Designing a minibinder against a Gcp-like domain-containing protein

The target is a Gcp-like domain-containing protein from the Patescibacteria group.

Target sequence: MKALAILAQDINRLTVGWVEDGGLVRETEFASGPESCLSSIDRFLKEQGRSIDEAEAVLVVNGPGAFTAIRASTTLANAIAFARSIPVHTAENPTRLPLRELVAAGAFRPGNGYAVPVYDRPPHITLPKRV

Starting binder sequence: MSVVEKFEKLVENFEKNASPEERRLMRKAEESAKTYSEIDDEELLEFFKLQAKEYDKNKDSPLAKGHFKFVVVLYREAKKRGLL

Predicted complex (target, then binder):
Amino acid sequence: MKALAILAQDINRLTVGWVEDGGLVRETEFASGPESCLSSIDRFLKEQGRSIDEAEAVLVVNGPGAFTAIRASTTLANAIAFARSIPVHTAENPTRLPLRELVAAGAFRPGNGYAVPVYDRPPHITLPKRV
Amino acid sequence: MSVVEKFEKLVENFEKNASPEERRLMRKAEESAKTYSEIDDEELLEFFKLQAKEYDKNKDSPLAKGHFKFVVVLYREAKKRGLL
């Protein structure tokens, strides 16, 4: 199974990988925030000479992690998978293992059709605005 | 023109011109709206703007068409809450 893997648990670091038959073939770590998640994934594929059409699944770490980073990466994982009619597999990564270890452990499991974010803490009611 | 105003025009154009297949894919993307229901209003609006900006920067990417539909999900949730 050929799969695109996405790991972004912090706001300034994104790891993108390509997985074949349960093995990590290639990965690149970008010093990228949530505002550059799509462009980083696009660049990763181009640098590999790969098309997203080759992917048979999308693997994403759905958390826990920084709110915006997890939202952006899970949104993009879902977007890519839905556009191609391929499954999304998720892994929770509370101990912050590198992508290589998650892939080797078979940590990514089929979800319920889309990735659901897991945050470092629950979404909170915003305090009244000052000013 | 703000990124929000640009995106509103894109949504209007999509809703007028989308093929039956694109509408089906859009309905499928709407199933993910549940992932945003717990986000407070300020965070939802900020996340929508972030995604709309990223879409605007990457329109030529093969990933952009799928991304667009998920930004529309965020747009519709924000409109539903009266934030736009």

All structures and binding outcomes here are computed predictions, not measurements.

1. Here p.Glu54Ala + p.Phe70Tyr is examined. Predicted binding is diminished. Glu54, in the binder's third helix, hydrogen-bonds to the backbone of target Cys37 and Leu38, where a helix begins and favors a nearby negative charge. Alanine gives up those bonds. In the fourth helix, Tyr70 keeps phenylalanine's contacts with target Thr75, Asn78, Ala79 and Phe82. Losing the glutamate is the likelier cause, though neither swap is tested alone. The starting binder remains the working design.

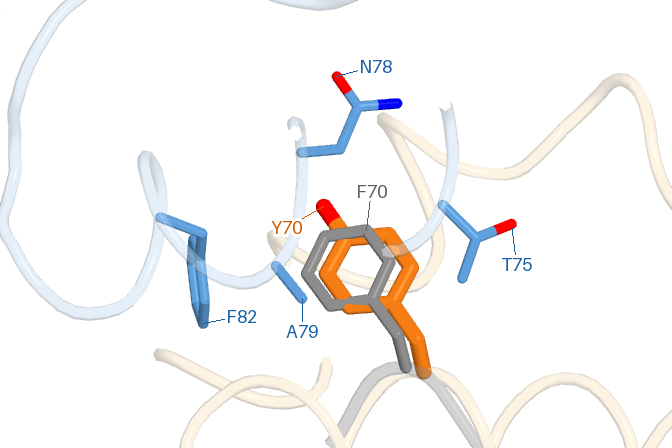
The binder's p.Phe70Tyr swap, old side chain gray and new orange, with target Thr75, Asn78, Ala79 and Phe82 in blue. Only one of the repeated predictions is pictured each time, with dashes for its possible hydrogen bonds; some don't hold up in repeat predictions, and the text doesn't count them.

2. Here's the takeaway for p.Ser32Trp + p.Glu54Arg: predicted binding deteriorates sharply. No reliable complex emerges, so the new contacts are unknown. Tryptophan may be too large to replace Ser32, which grazes target Tyr114 from the second helix, and arginine reverses the charge facing the backbone of target Cys37 and Leu38. Neither swap is kept.

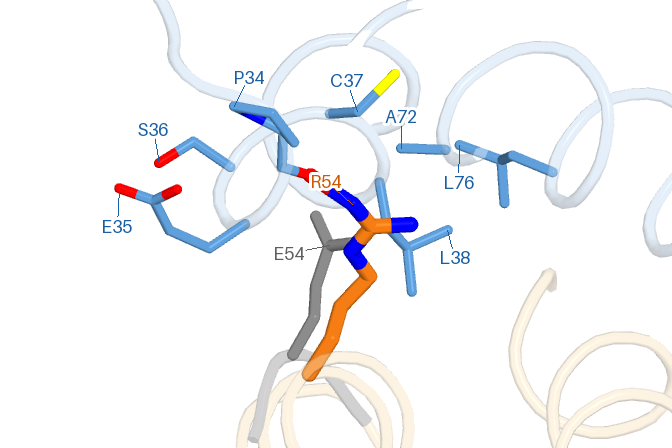
The p.Glu54Arg swap with target residues including Glu35, Ser36, Cys37 and Leu38.

3. Due to p.Leu25Ile + p.Glu42Gln, the modelled interaction is reinforced. In the second helix, Leu25 only brushes target Phe82, whereas Ile25 rests against it. Binder position 42, in the third helix, has no lasting target contact as either residue. Better hydrophobic packing plausibly outweighs a lost hydrogen bond from binder Glu31 to target Tyr114, although removing a charge could also help. Both swaps enter the working design.

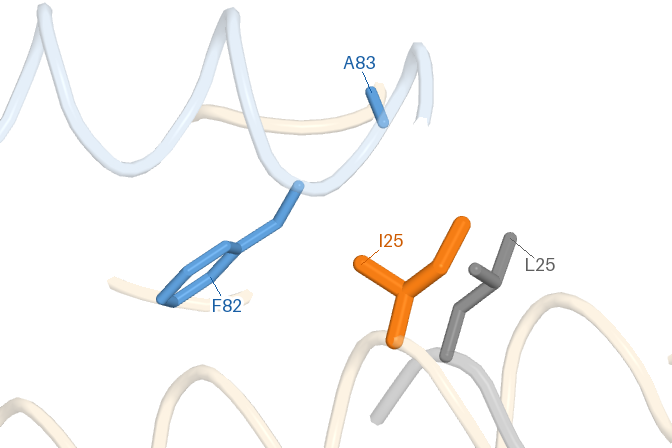
The p.Leu25Ile swap beside target Phe82 and Ala83.

4. The p.Asp40Pro variant is set against the working design, and its predicted binding is superior. Position 40 lies in the loop between the binder's second and third helices, and neither residue makes steady contact with the target, so contacts do not explain the gain. Proline restricts the backbone and may stiffen the loop. It is carried forward.

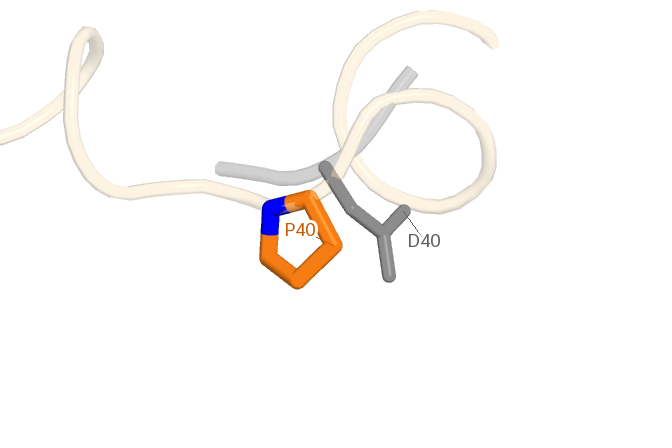
The p.Asp40Pro swap, with no target residue near enough to draw.

5. Here p.Phe47Val + p.Glu54Asp is examined. Computed binding is greatly diminished. Phe47, in the third helix, lies against target Arg71 and Ala72; valine leaves Ala72 and meets Phe67 and Thr68. Asp54 keeps the backbone hydrogen bonds and adds bonding to target Ser39, but the salt bridge from binder Glu43 to target Arg71 disappears. Disruption around that arginine may outweigh the added bonds. The pair is discarded.

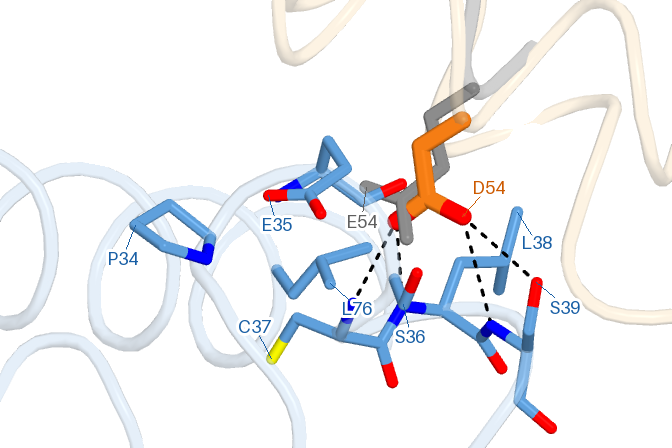
The p.Glu54Asp swap with target residues including Ser36, Cys37, Leu38 and Ser39.

6. Here's the takeaway for p.Lys28Phe + p.Phe47Glu: binding is expected to deteriorate greatly. Phe28, in the second helix, contacts target Phe82 as lysine does. Glu47 forms a salt bridge with target Arg71 but gives up the ring's packing against Arg71 and Ala72. Binder Lys57 also loses its hydrogen bond to the backbone of target Glu35. A charge seems a poor substitute for the ring, though the swaps are not separated. Both are dropped.

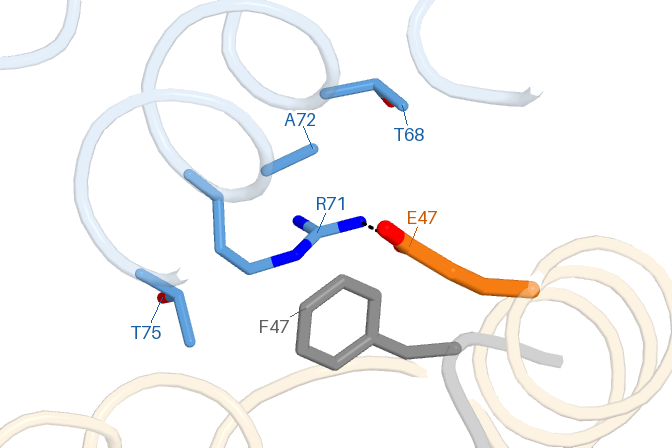
The p.Phe47Glu swap with target Thr68, Arg71, Ala72 and Thr75.

7. Due to p.Glu43Ile, the predicted interaction is severely undermined. Glu43, early in the third helix, pairs with the positive charge of target Arg71. Isoleucine cannot do this and only skims target Phe67, and a new contact between binder Tyr36 and the arginine fails to compensate. This lone swap is good evidence that the acidic side chain matters, and Glu43 stays.

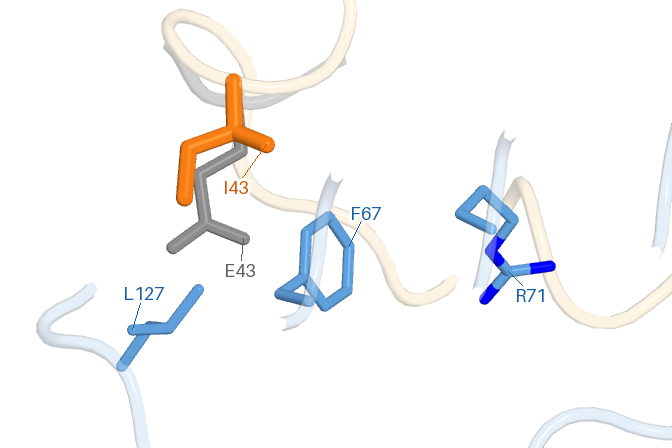
The p.Glu43Ile swap with target Phe67, Arg71 and Leu127.

8. The p.Ile25Thr + p.Lys28Thr variant is compared with the working design, and its computed binding is inferior. Both threonines touch target Phe82, but position 25 no longer reaches target Ala83, and binder Ser32 loses its Phe82 contact while Ala29 gains one. Threonine is smaller and more polar than isoleucine, so it probably covers this hydrophobic patch less well. Neither swap is retained.

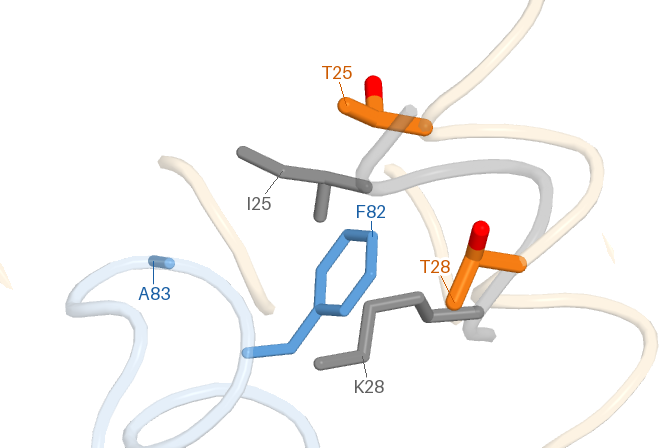
The p.Ile25Thr + p.Lys28Thr swaps beside target Phe82 and Ala83.

9. Here p.Ala29Val is examined. Predicted binding is essentially unaffected. Valine turns a glancing touch between this second-helix position and target Phe82 into real packing, but binder Ser32 loses contact with the same ring. One contact appears to be traded for another, and the working design keeps Ala29.

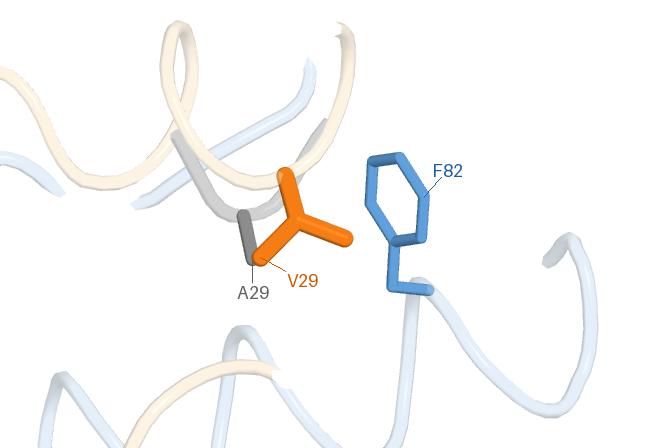
The p.Ala29Val swap beside target Phe82.

10. Here's the takeaway for p.Lys28Asn: modelled binding holds about steady. Asparagine touches target Phe82 as lysine does, suggesting that this contact needs neither a long chain nor a positive charge. The bond from binder Lys57 to target Glu35 also disappears, at little apparent cost. Lys28 remains.

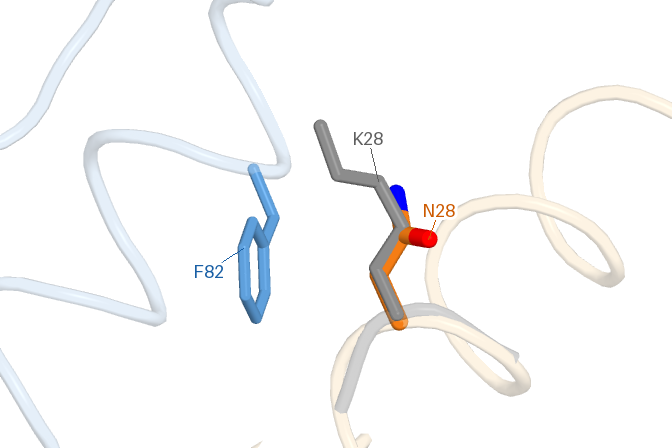
The p.Lys28Asn swap beside target Phe82.

11. Due to p.Lys28Leu + p.Tyr36Phe, the computed interaction is undermined. Leu28 preserves the contact with target Phe82. Binder Tyr36, in the second helix, hydrogen-bonds to target Thr75, whereas phenylalanine lacks the hydroxyl and only grazes Thr75 and Arg71. Since position 28 tolerates asparagine, the missing hydroxyl is the stronger suspect, though leucine may contribute. The working design is unchanged.

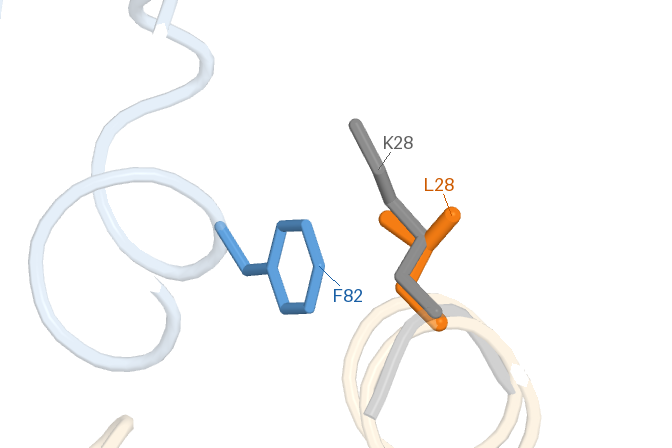
The p.Lys28Leu swap beside target Phe82.

12. The p.Leu50His + p.Pro62Leu variant is set against the working design, and its predicted binding is inferior. Leu50, in the third helix, covers Pro34 and Glu35 of a target loop; the more polar histidine keeps only Glu35. Leu62, in the fourth helix, makes firmer contact with target Ile52, but binder Glu54 and Lys57 lose hydrogen bonds to target Cys37 and Glu35, respectively. Either swap could be loosening this region, and both are dropped.

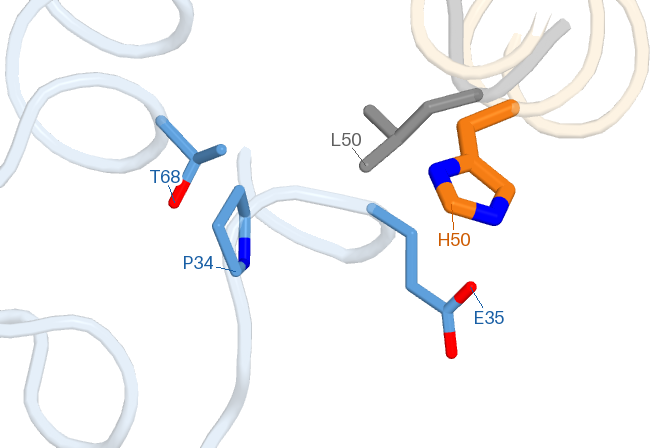
The p.Leu50His swap with target Pro34, Glu35 and Thr68.

13. Here p.Ile39Asp + p.Phe47Tyr is examined. Modelled binding is diminished, and the binder shifts on the target. Ile39, in the binder's loop, leans against target Arg71. Aspartate forms a salt bridge there instead, while Glu43 loses its own. Tyr47 makes only faint contact with target Pro34 and Ala72, and binder Tyr36 loses its hydrogen bond to target Thr75. The arginine seems better served by its existing nonpolar neighbors, which stay.

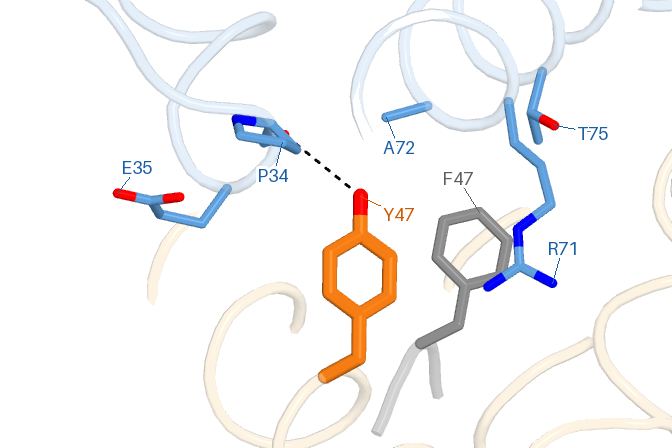
The p.Phe47Tyr swap with target Pro34, Glu35, Arg71, Ala72 and Thr75.

14. Here's the takeaway for p.Tyr36Leu + p.Glu54Lys: predicted binding deteriorates drastically. The complex is too uncertain for its contacts to be read. Leucine cannot make tyrosine's hydrogen bond to target Thr75, and lysine, like arginine earlier, puts a positive charge where glutamate meets the start of a target helix. Either could be responsible, and neither is kept.

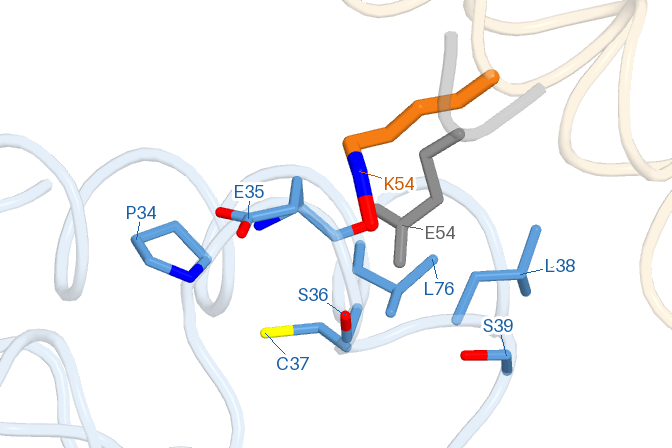
The p.Glu54Lys swap with target residues including Ser36, Cys37, Leu38 and Ser39.

15. Due to p.Ala29Met, the predicted interaction is undermined. Methionine reaches target Ala79 and Phe82, which alanine scarcely approaches. Elsewhere, contacts rearrange: binder Gln51 gains a hydrogen bond to target Pro34, but binder Leu50, Lys57 and Asn58 lose contacts with target Pro34, Glu35 and Ser39, respectively. Since valine is tolerated, the longer chain may be nudging the binder out of place. Ala29 stays.

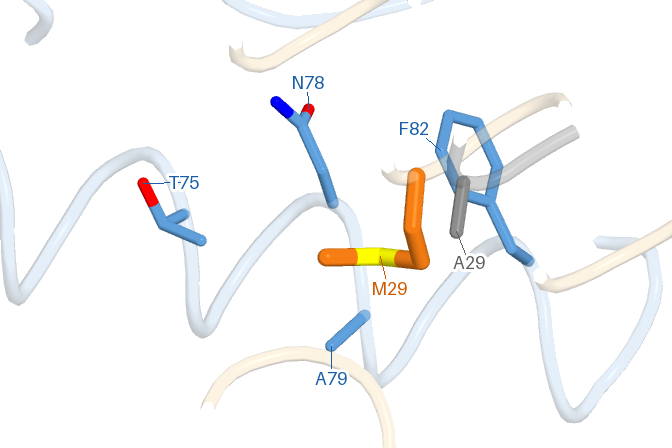
The p.Ala29Met swap with target Thr75, Asn78, Ala79 and Phe82.

16. The p.Ser32Ala + p.Leu50Met variant is compared with the working design, and its predicted binding is superior. Ala32 keeps serine's contacts with target Phe82 and Tyr114, while being less polar and better suited to a helix. Flexible Met50 retains target Pro34 and Glu35 and also reaches Thr68. Binder Pro62 settles against target Ile52, while Lys57 loses its bond to target Glu35. Either swap may supply the gain, and both are adopted.

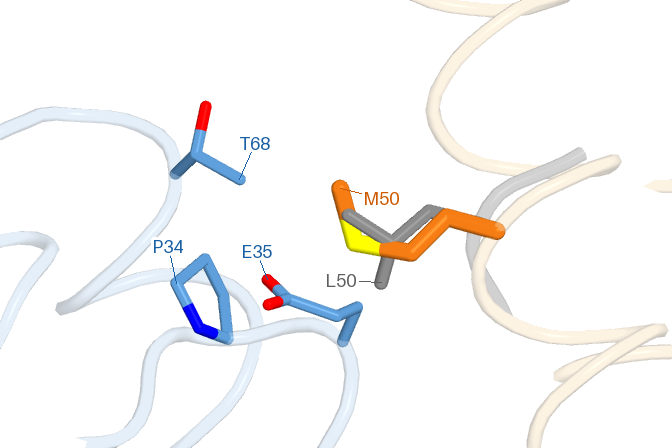
The p.Leu50Met swap with target Pro34, Glu35 and Thr68.

The best design overall is p.Leu25Ile + p.Ser32Ala + p.Asp40Pro + p.Glu42Gln + p.Leu50Met. Its modelled interface is confident, and it is predicted to bind far better than the starting binder.

Final binder sequence: MSVVEKFEKLVENFEKNASPEERRIMRKAEEAAKTYSEIPDQELLEFFKMQAKEYDKNKDSPLAKGHFKFVVVLYREAKKRGLL

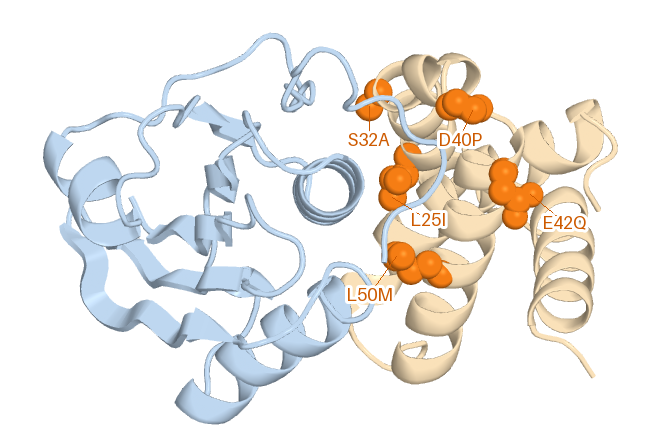
The whole final complex, with the target pale blue, the binder pale orange and side chains that differ from the start as orange spheres.

The predictions favor compact nonpolar residues around target Phe82, with isoleucine at binder position 25 and small side chains at 29 and 32; position 28 appears more permissive. Near target Arg71 they favor Ile39 and Phe47 for packing and an acidic Glu43, although its salt bridge is not among the final model's contacts. Binder Tyr36 offers a hydroxyl to target Thr75, Met50 spans target Pro34 and Thr68, and Glu54 bonds to the backbone from target Cys37 to Ser39. Proline is favored in the binder's loop at 40. Binder Leu63, His67 and Phe70 cover target Leu38, Ile80, Leu76, Ala79 and their neighbors, though none is varied alone.

The predictions argue against removing the acid at 43 or placing a long side chain at 29. Less certainly, because the swaps come in pairs, they also disfavor a bulky residue at 32, losing the hydroxyl at 36, trading packing for charge at 39 or 47, and replacing Glu54, especially with a positive residue.